Substitutions in an antibody Fv against a Fis family transcriptional regulator

The target is a Fis family transcriptional regulator from Marinomonas: MVESSREVTLPACSSLLCIFMKKSDKKIDNALRSALTNVCEAALGKVDGFVWLTHVVNYNAFPNSLKIICVFETDEALANAIGAKQDDFFYLLINRELSAVNIQLNKLRQQVGFDTEEACERSHGGKWNERLAKLQPSMKLH

The starting Fv, numbered sequentially along each chain, is: VH: EVKLQESGPSLVKPSQTLSLTCSVTGDSITSDRWSWIRQFPGNRLEYMGFVSYSGSTYYNPSLKSRISITRDTSKNQYYLDLNSVTTEDTAVYYCANRRLSYWGQGTTVTVSS VL: DIELTQSPATLSVTPGNSVSISCRASQSLLIFYGRESLFWYQQKSHESPRLLIKYARILVSGIPSRFSGSGSGTDFTLSINSVETEDLAVYFCQQRHENGLTFGGGTKLEIK

Backbone model:
């Protein structure tokens, strides 16, 4: 599988990896990606400094394994958003969109995190696959 | 307001080292990463490299054997050294932050005998 | 190493008309949820480049709304609606990937 610079989820996807996915996990994966696409598009229109999000998941421990990372351009942009309570906007939006596809997170606020391009560049040279790997130390293939 | 200003010689002889200084005002040099970019005759832009928060560097592979970017946090300045220049190194040299949201005015450097 | 190919190299337009400038990346810049690290710059004669569009589509504060960015993956477009005489400039796309950074070859916009 070709590794995406901003995608850690299985799959940043090769045809072979998609073929090996269980049918039930593929349905959940499709629903999850649809919901997170809606989250991203709504947040891009409303939250200044937000640029993209990603998720990390292990379907053998779903839904508790799901981590969603909302990425801002700069540390200052994130600090301003938190000061304006826009982290609450993300929590509500993510909960709404996941609920619409029958996904419930038991510890939503622990499963949603915020990060910045600046932080990744500072600590990992901008290599998101390396930075995000620390969120799931026991990842298989991804 | 962050401002960047390039300084250094406008004429350098072939085989010598081109040395430039970027002075940063309005922010601490340790709060961002700082780049050098050059623009050749004919408008082509080339990213040369940057110095990071920690003082570590990235260099464009095309320049890696010849380039050095350093900084002096007490003077709030960072520097470009480009070794063994040829006429092909004639360009306008810019300093900028890593995200290229702040640029200096540029300084023209001519490499000729 | 991601190459950016801009077209056209030169574009001539009458004020009030609209133009589009193309930037094509040698590899996809697509990310799954968000905006590609593709940026547009304007450079007027004897000036340094100025950022117009960040992350393919986001207009920088203070830039006139007649500028917009679009596209995804490998194909990106800078659009200028109702070109004004002060838009005479060279326009560059630029991408950022890990530590690396490359520019397109530039498009010179001429005003008739």

All structures and binding effects are computed predictions, not measurements.

For the first trial, VL F32Y + R35K + N99D, the prediction is that binding is up. In CDR-L1, VL Phe32 lies against target Glu7, whereas the tyrosine rests on target Trp52, Thr54, Trp128 and Leu132 and hydrogen bonds to Asn129. VL Arg35 contacts target Leu44 and the Val51 backbone, while the lysine meets target Trp52 and forms a salt bridge with Glu117. In CDR-L3, VL Asp99 trades a slight contact with target Gly125 for a salt bridge with Lys127. The pose shifts and contacts with target Arg6 disappear, but aromatic packing and charge pairing plausibly outweigh this. The variant becomes the baseline.

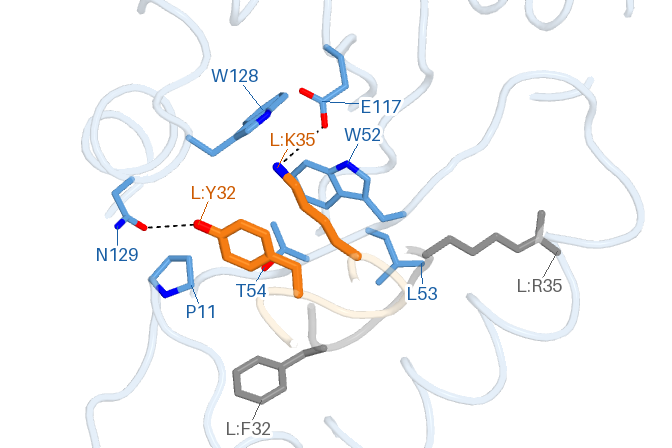
VL F32Y + R35K is shown near target Trp52, Glu117 and Trp128, with old side chains gray, new ones orange and target residues blue. Only one of the repeated predictions is pictured each time, with dashes for its possible hydrogen bonds; the discussion ignores those that don't recur across predictions.

Taken as a whole, the VL I31K + K35R variant is predicted to bind less tightly than the baseline. VL Ile31 only grazes target Leu10, while VL Lys35 engages target Trp52 and Glu117. The variant cannot be placed reliably, so its contacts are unknown, and neither substitution is kept.

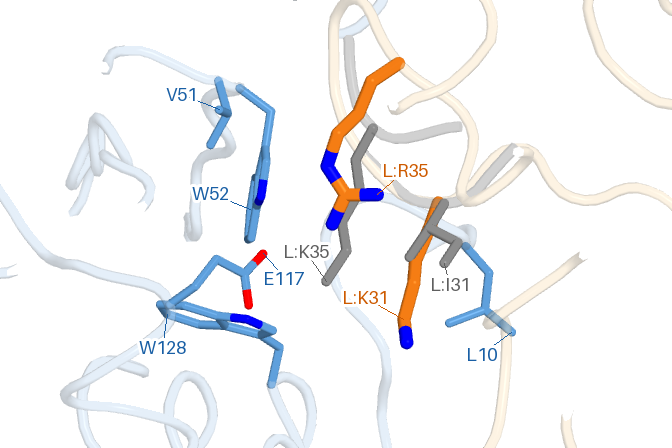
VL I31K + K35R is shown near target Leu10, Trp52 and Glu117.

Put simply, VL Y32M + Y33W + K35I is expected to make the Fv stick far less tightly. In the baseline, VL Tyr33 nestles among target Arg33, Leu36, Thr37 and Cys40 on a helix and Leu53, Thr54 and His55 on a strand, hydrogen bonding to His55 and the Leu53 backbone. No dependable pose emerges for the variant. Tryptophan may be too bulky for this site, and the other substitutions remove an aromatic ring and the charge paired with target Glu117.

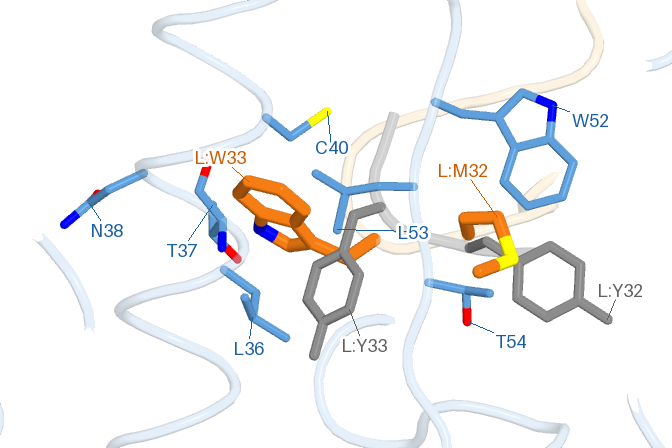
VL Y32M + Y33W is overlaid on the earlier pose near target Leu36, Cys40 and Trp52.

In terms of predicted binding, VL Y32W + Y33W + Y55I is a large step backward. It enlarges both CDR-L1 tyrosines and removes the CDR-L2 ring that lies on target Val51 and Trp52. The new pose is uncertain, so crowding and lost aromatic packing are only possible explanations.

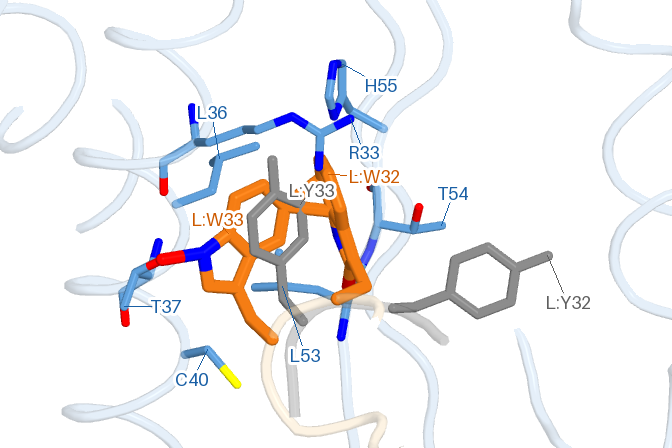
VL Y32W + Y33W is shown near target Leu36, Thr54 and His55.

If VL K35F + Y55L is made, modelled binding is likely to be far poorer. Both original residues touch target Trp52, and the lysine also pairs with target Glu117. The replacements have no reliable placement, but the result suggests that hydrophobic side chains alone do not satisfy this partly charged surface. The baseline stands.

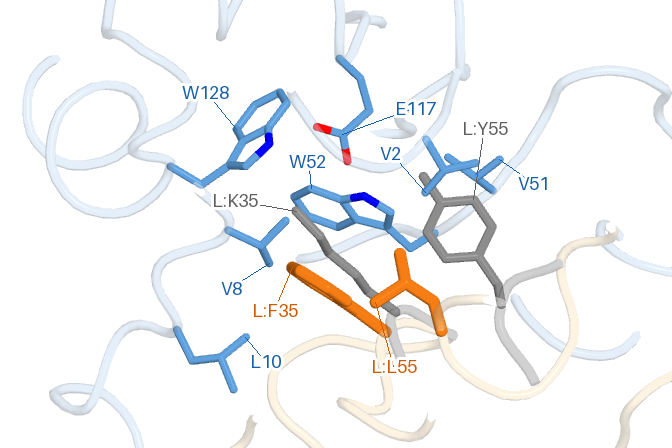
VL K35F + Y55L is shown near target Val51, Trp52 and Glu117.

The computed call for VL H97R is that binding is up. This CDR-L3 histidine has no persistent partner, and the arginine merely brushes target Thr9, so the contacts do not explain the gain. The substitution joins the baseline.

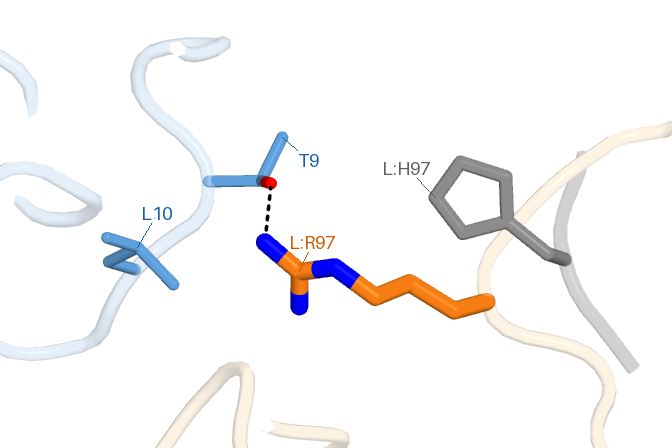
VL H97R is shown near target Thr9 and Leu10.

Taken together, VH R98G + VL K35R + VL L101I gives a variant predicted to bind far less tightly than the baseline. Neither VH position 98 in CDR-H3 nor VL position 101 in CDR-L3 holds a lasting target contact before or after, and VL Arg35 retains the lysine's partners. The pose moves, however, separating VL Tyr32 from target Trp128 and VL Tyr55 from target Trp52 and Glu117, which may contribute to the loss.

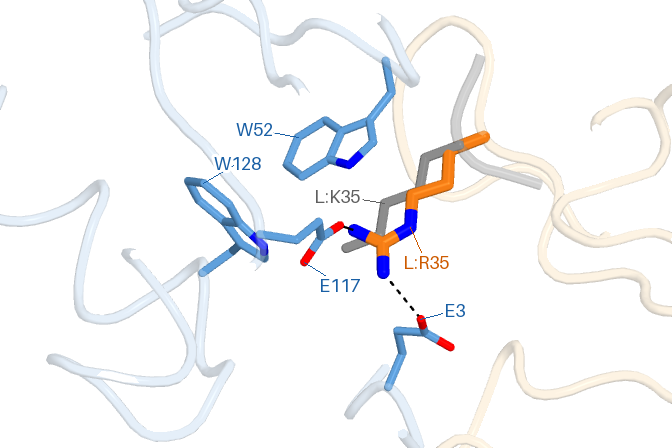
VL K35R is shown near target Glu3, Trp52, Glu117 and Trp128.

In short, VH R98G + VL K35R is expected to make the Fv hold the target far less tightly. The preceding loss therefore does not require VL L101I. The substituted positions keep their contact patterns, while VL Tyr55 leaves target Trp52 and VL Ile58 leaves target Leu44. These modest changes do not readily explain so large a drop, and the pair is discarded.

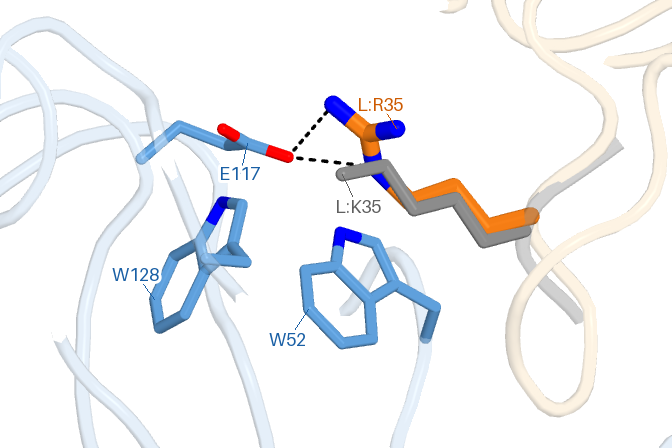
VL K35R is shown near target Trp52, Glu117 and Trp128.

For predicted binding, VH D32G + VH R98G + VL K35R is neither a gain nor a loss, and the baseline stays. Comparison with the preceding trial nevertheless isolates VH D32G as a substantial help in this background. VH Asp32 in CDR-H1 puts a negative charge near target Glu121, whereas glycine forms a main-chain hydrogen bond with target Arg122. VH Tyr53 also gains contact with target Ser123, and VH Arg99 with target Glu121. Relief of repulsion probably lets these loops settle closer.

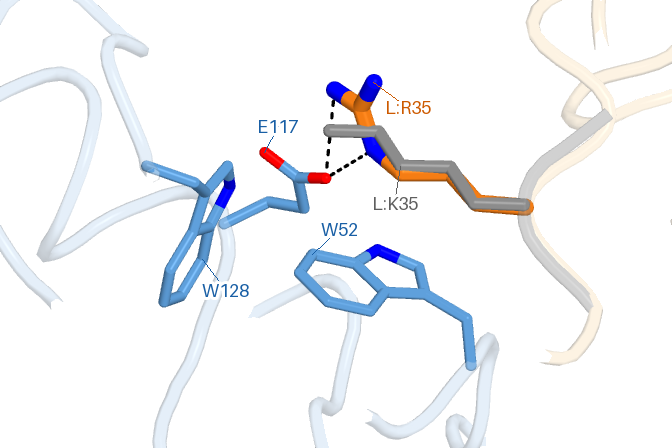
VL K35R is drawn beside target Trp52, Glu117 and Trp128.

If VH D32G + R98G is made, binding is predicted to be far better. VH Gly32 again bonds to the target Arg122 backbone, VH Gly98 skims target Glu121, and the neighboring gains recur. Both glycines enter the baseline, although the separate effect of VH R98G is unknown. This variant differs from the preceding one only by retaining VL Lys35, so lysine is strongly favored over arginine here. Their shared contacts with target Trp52 and Glu117 do not reveal why.

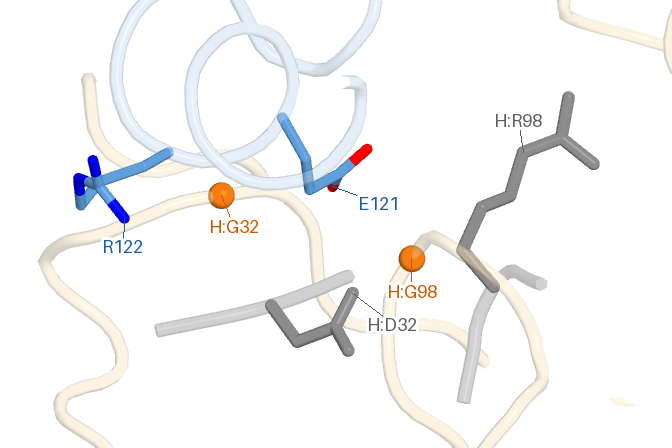
VH D32G + R98G is shown near target Glu121 and Arg122.

For VL L30F, the prediction is that binding is down. The CDR-L1 leucine rests against target Thr9, but phenylalanine finds no stable partner. The pose shifts, breaking the salt bridge from VH Arg99 to target Glu117 and the hydrogen bond from VL Tyr55 to target Glu73. The larger ring may disturb how the loop sits, and leucine is retained.

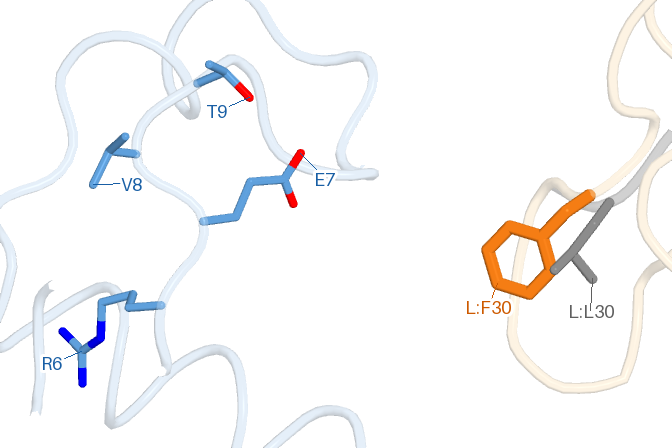
VL L30F is shown near target Arg6, Glu7, Val8 and Thr9.

Taken as a pair, VL Y33F + Y55M is expected to bind far less tightly than the baseline. VL position 33 loses the hydroxyl that presumably bonds to target His55. VL position 55 loses a tyrosine that lies on target Val51, Trp52 and Glu117 and hydrogen bonds to Glu73 and Glu117. These polar groups may matter, but the variant has no trustworthy pose and the two effects cannot be separated.

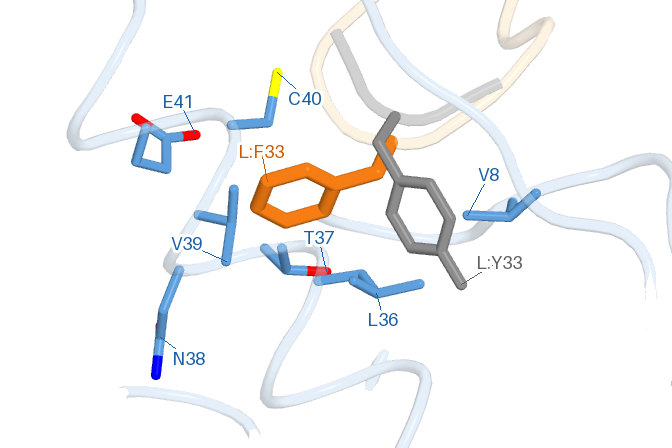
VL Y33F is overlaid on the earlier pose near target Leu36, Thr37 and Cys40.

Put plainly, VH G32L + VL I58V makes the modelled Fv stick far less tightly. VH Leu32 contacts target Glu121 but lacks the glycine's bond to target Arg122, while VH Tyr53 loses target Ser123 and VH Arg33 no longer rests on target Gly125. In CDR-L2, shortening VL Ile58 leaves only a glancing contact with target Val51. Added bulk in VH and looser packing in VL could both contribute, and neither substitution is kept.

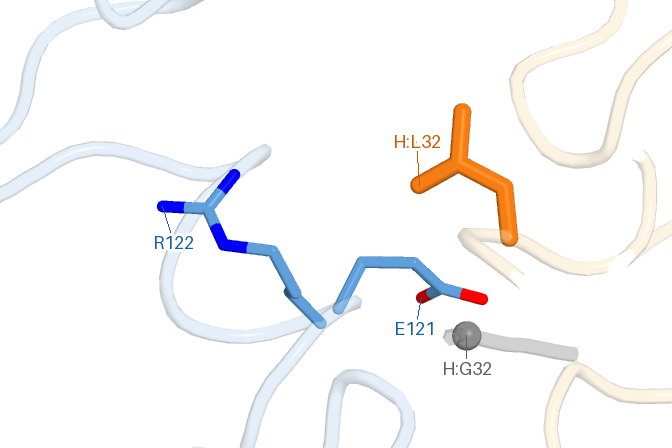
VH G32L is shown near target Glu121 and Arg122.

In terms of computed binding, VL Y32F + Y33K + Y55R is a large step backward. All three tyrosines lie against the target strand spanning Val51 to His55, and two become flexible, charged residues. The variant cannot be positioned with confidence, but such side chains probably fill these largely nonpolar sites poorly.

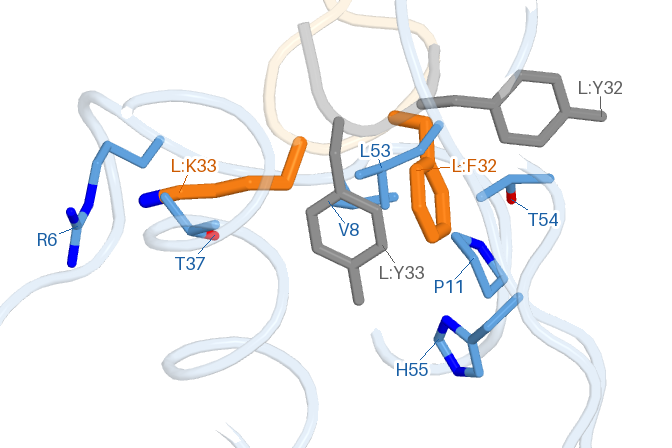
VL Y32F + Y33K is overlaid on the earlier pose near target Thr37, Leu53, Thr54 and His55.

If VL E36Q + R57K is made, binding is expected to be better. VL position 36 in CDR-L1 has no lasting target contact in either form, and VL Lys57 in CDR-L2 gives up the arginine's salt bridge with target Glu41. VL Lys54 gains packing against target Glu73, while VL Tyr55 loses its hydrogen bond to that residue and its contact with target Trp52. The contacts offer no clear reason for the gain. Both substitutions enter the baseline.

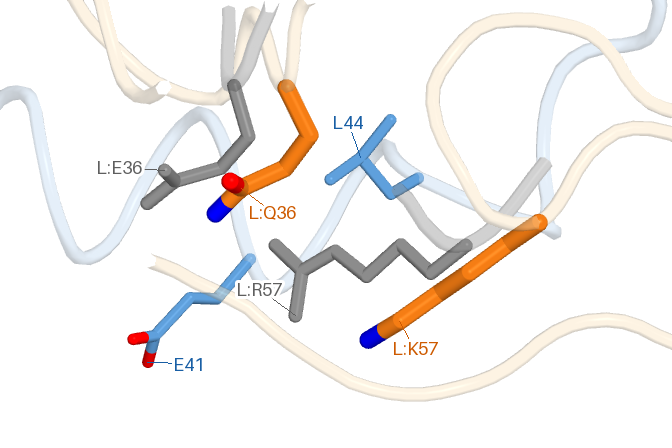
VL E36Q + R57K is shown with target Glu41 and Leu44.

The computed call for VL L30Q + K35Y + R97L is that binding is sharply down. VL Tyr35 moves to target Leu44, Gly45 and Val51, abandoning the lysine's contacts with target Trp52 and Glu117. VL Tyr55 also loses target Glu117, and VL Tyr32 loses target Trp128. VL positions 30 and 97, unengaged in this baseline, only graze the target's N-terminal segment. Disruption around target Glu117 is a plausible cause, and the variant is discarded.

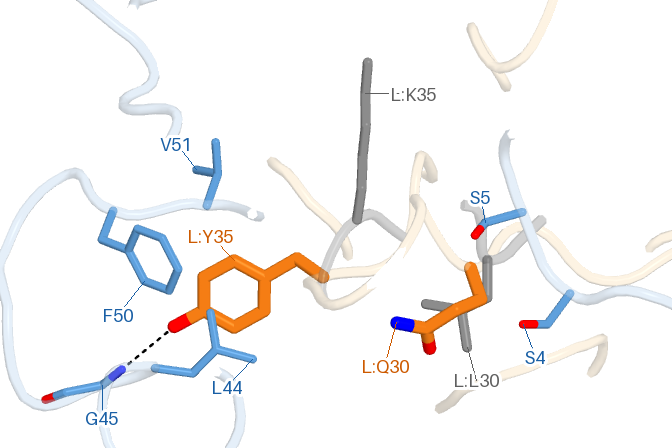
VL L30Q + K35Y is shown near target Ser4, Leu44, Gly45 and Val51, with the old binder overlaid on the new pose.

The best design carries VH D32G + R98G and VL F32Y + R35K + E36Q + R57K + H97R + N99D. Its interface is modelled with confidence, and it is predicted to bind far better than the start. Its sequence is: VH: EVKLQESGPSLVKPSQTLSLTCSVTGDSITSGRWSWIRQFPGNRLEYMGFVSYSGSTYYNPSLKSRISITRDTSKNQYYLDLNSVTTEDTAVYYCANGRLSYWGQGTTVTVSS VL: DIELTQSPATLSVTPGNSVSISCRASQSLLIYYGKQSLFWYQQKSHESPRLLIKYAKILVSGIPSRFSGSGSGTDFTLSINSVETEDLAVYFCQQRREDGLTFGGGTKLEIK

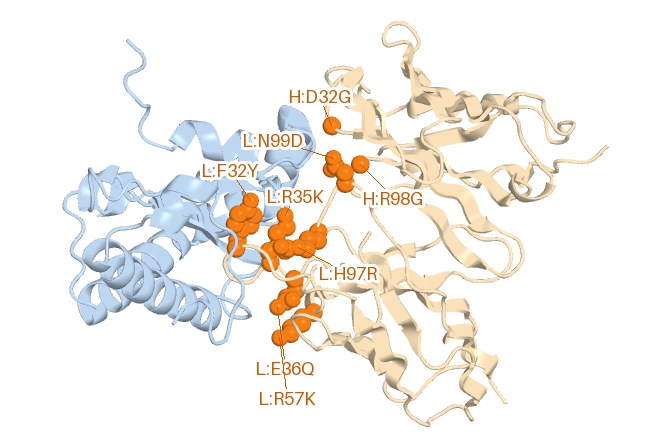
The final complex is shown with the target pale blue, the binder pale orange and side chains differing from the start as orange spheres.

The predictions favor tyrosines at VL positions 32, 33 and 55, lying respectively on target Trp52 and Trp128, between the target's helix and strand, and beside target Val51 and Glu117. Every variant replacing them fares far worse, though always with several substitutions at once. Complementary charges surround these rings: VL Lys35, VL Lys54, VH Arg33 and VH Arg99 meet the acidic surface of target Glu73, Glu117 and Glu121, and VL Asp99 pairs with target Lys127. Glycine at VH position 32 appears to allow a close approach to target Arg122, with VH Tyr53 covering target Ser123 to Gly125. The predictions disfavor aspartate, and possibly bulk, at VH position 32, phenylalanine at VL position 30, and even the conservative change from lysine to arginine at VL position 35.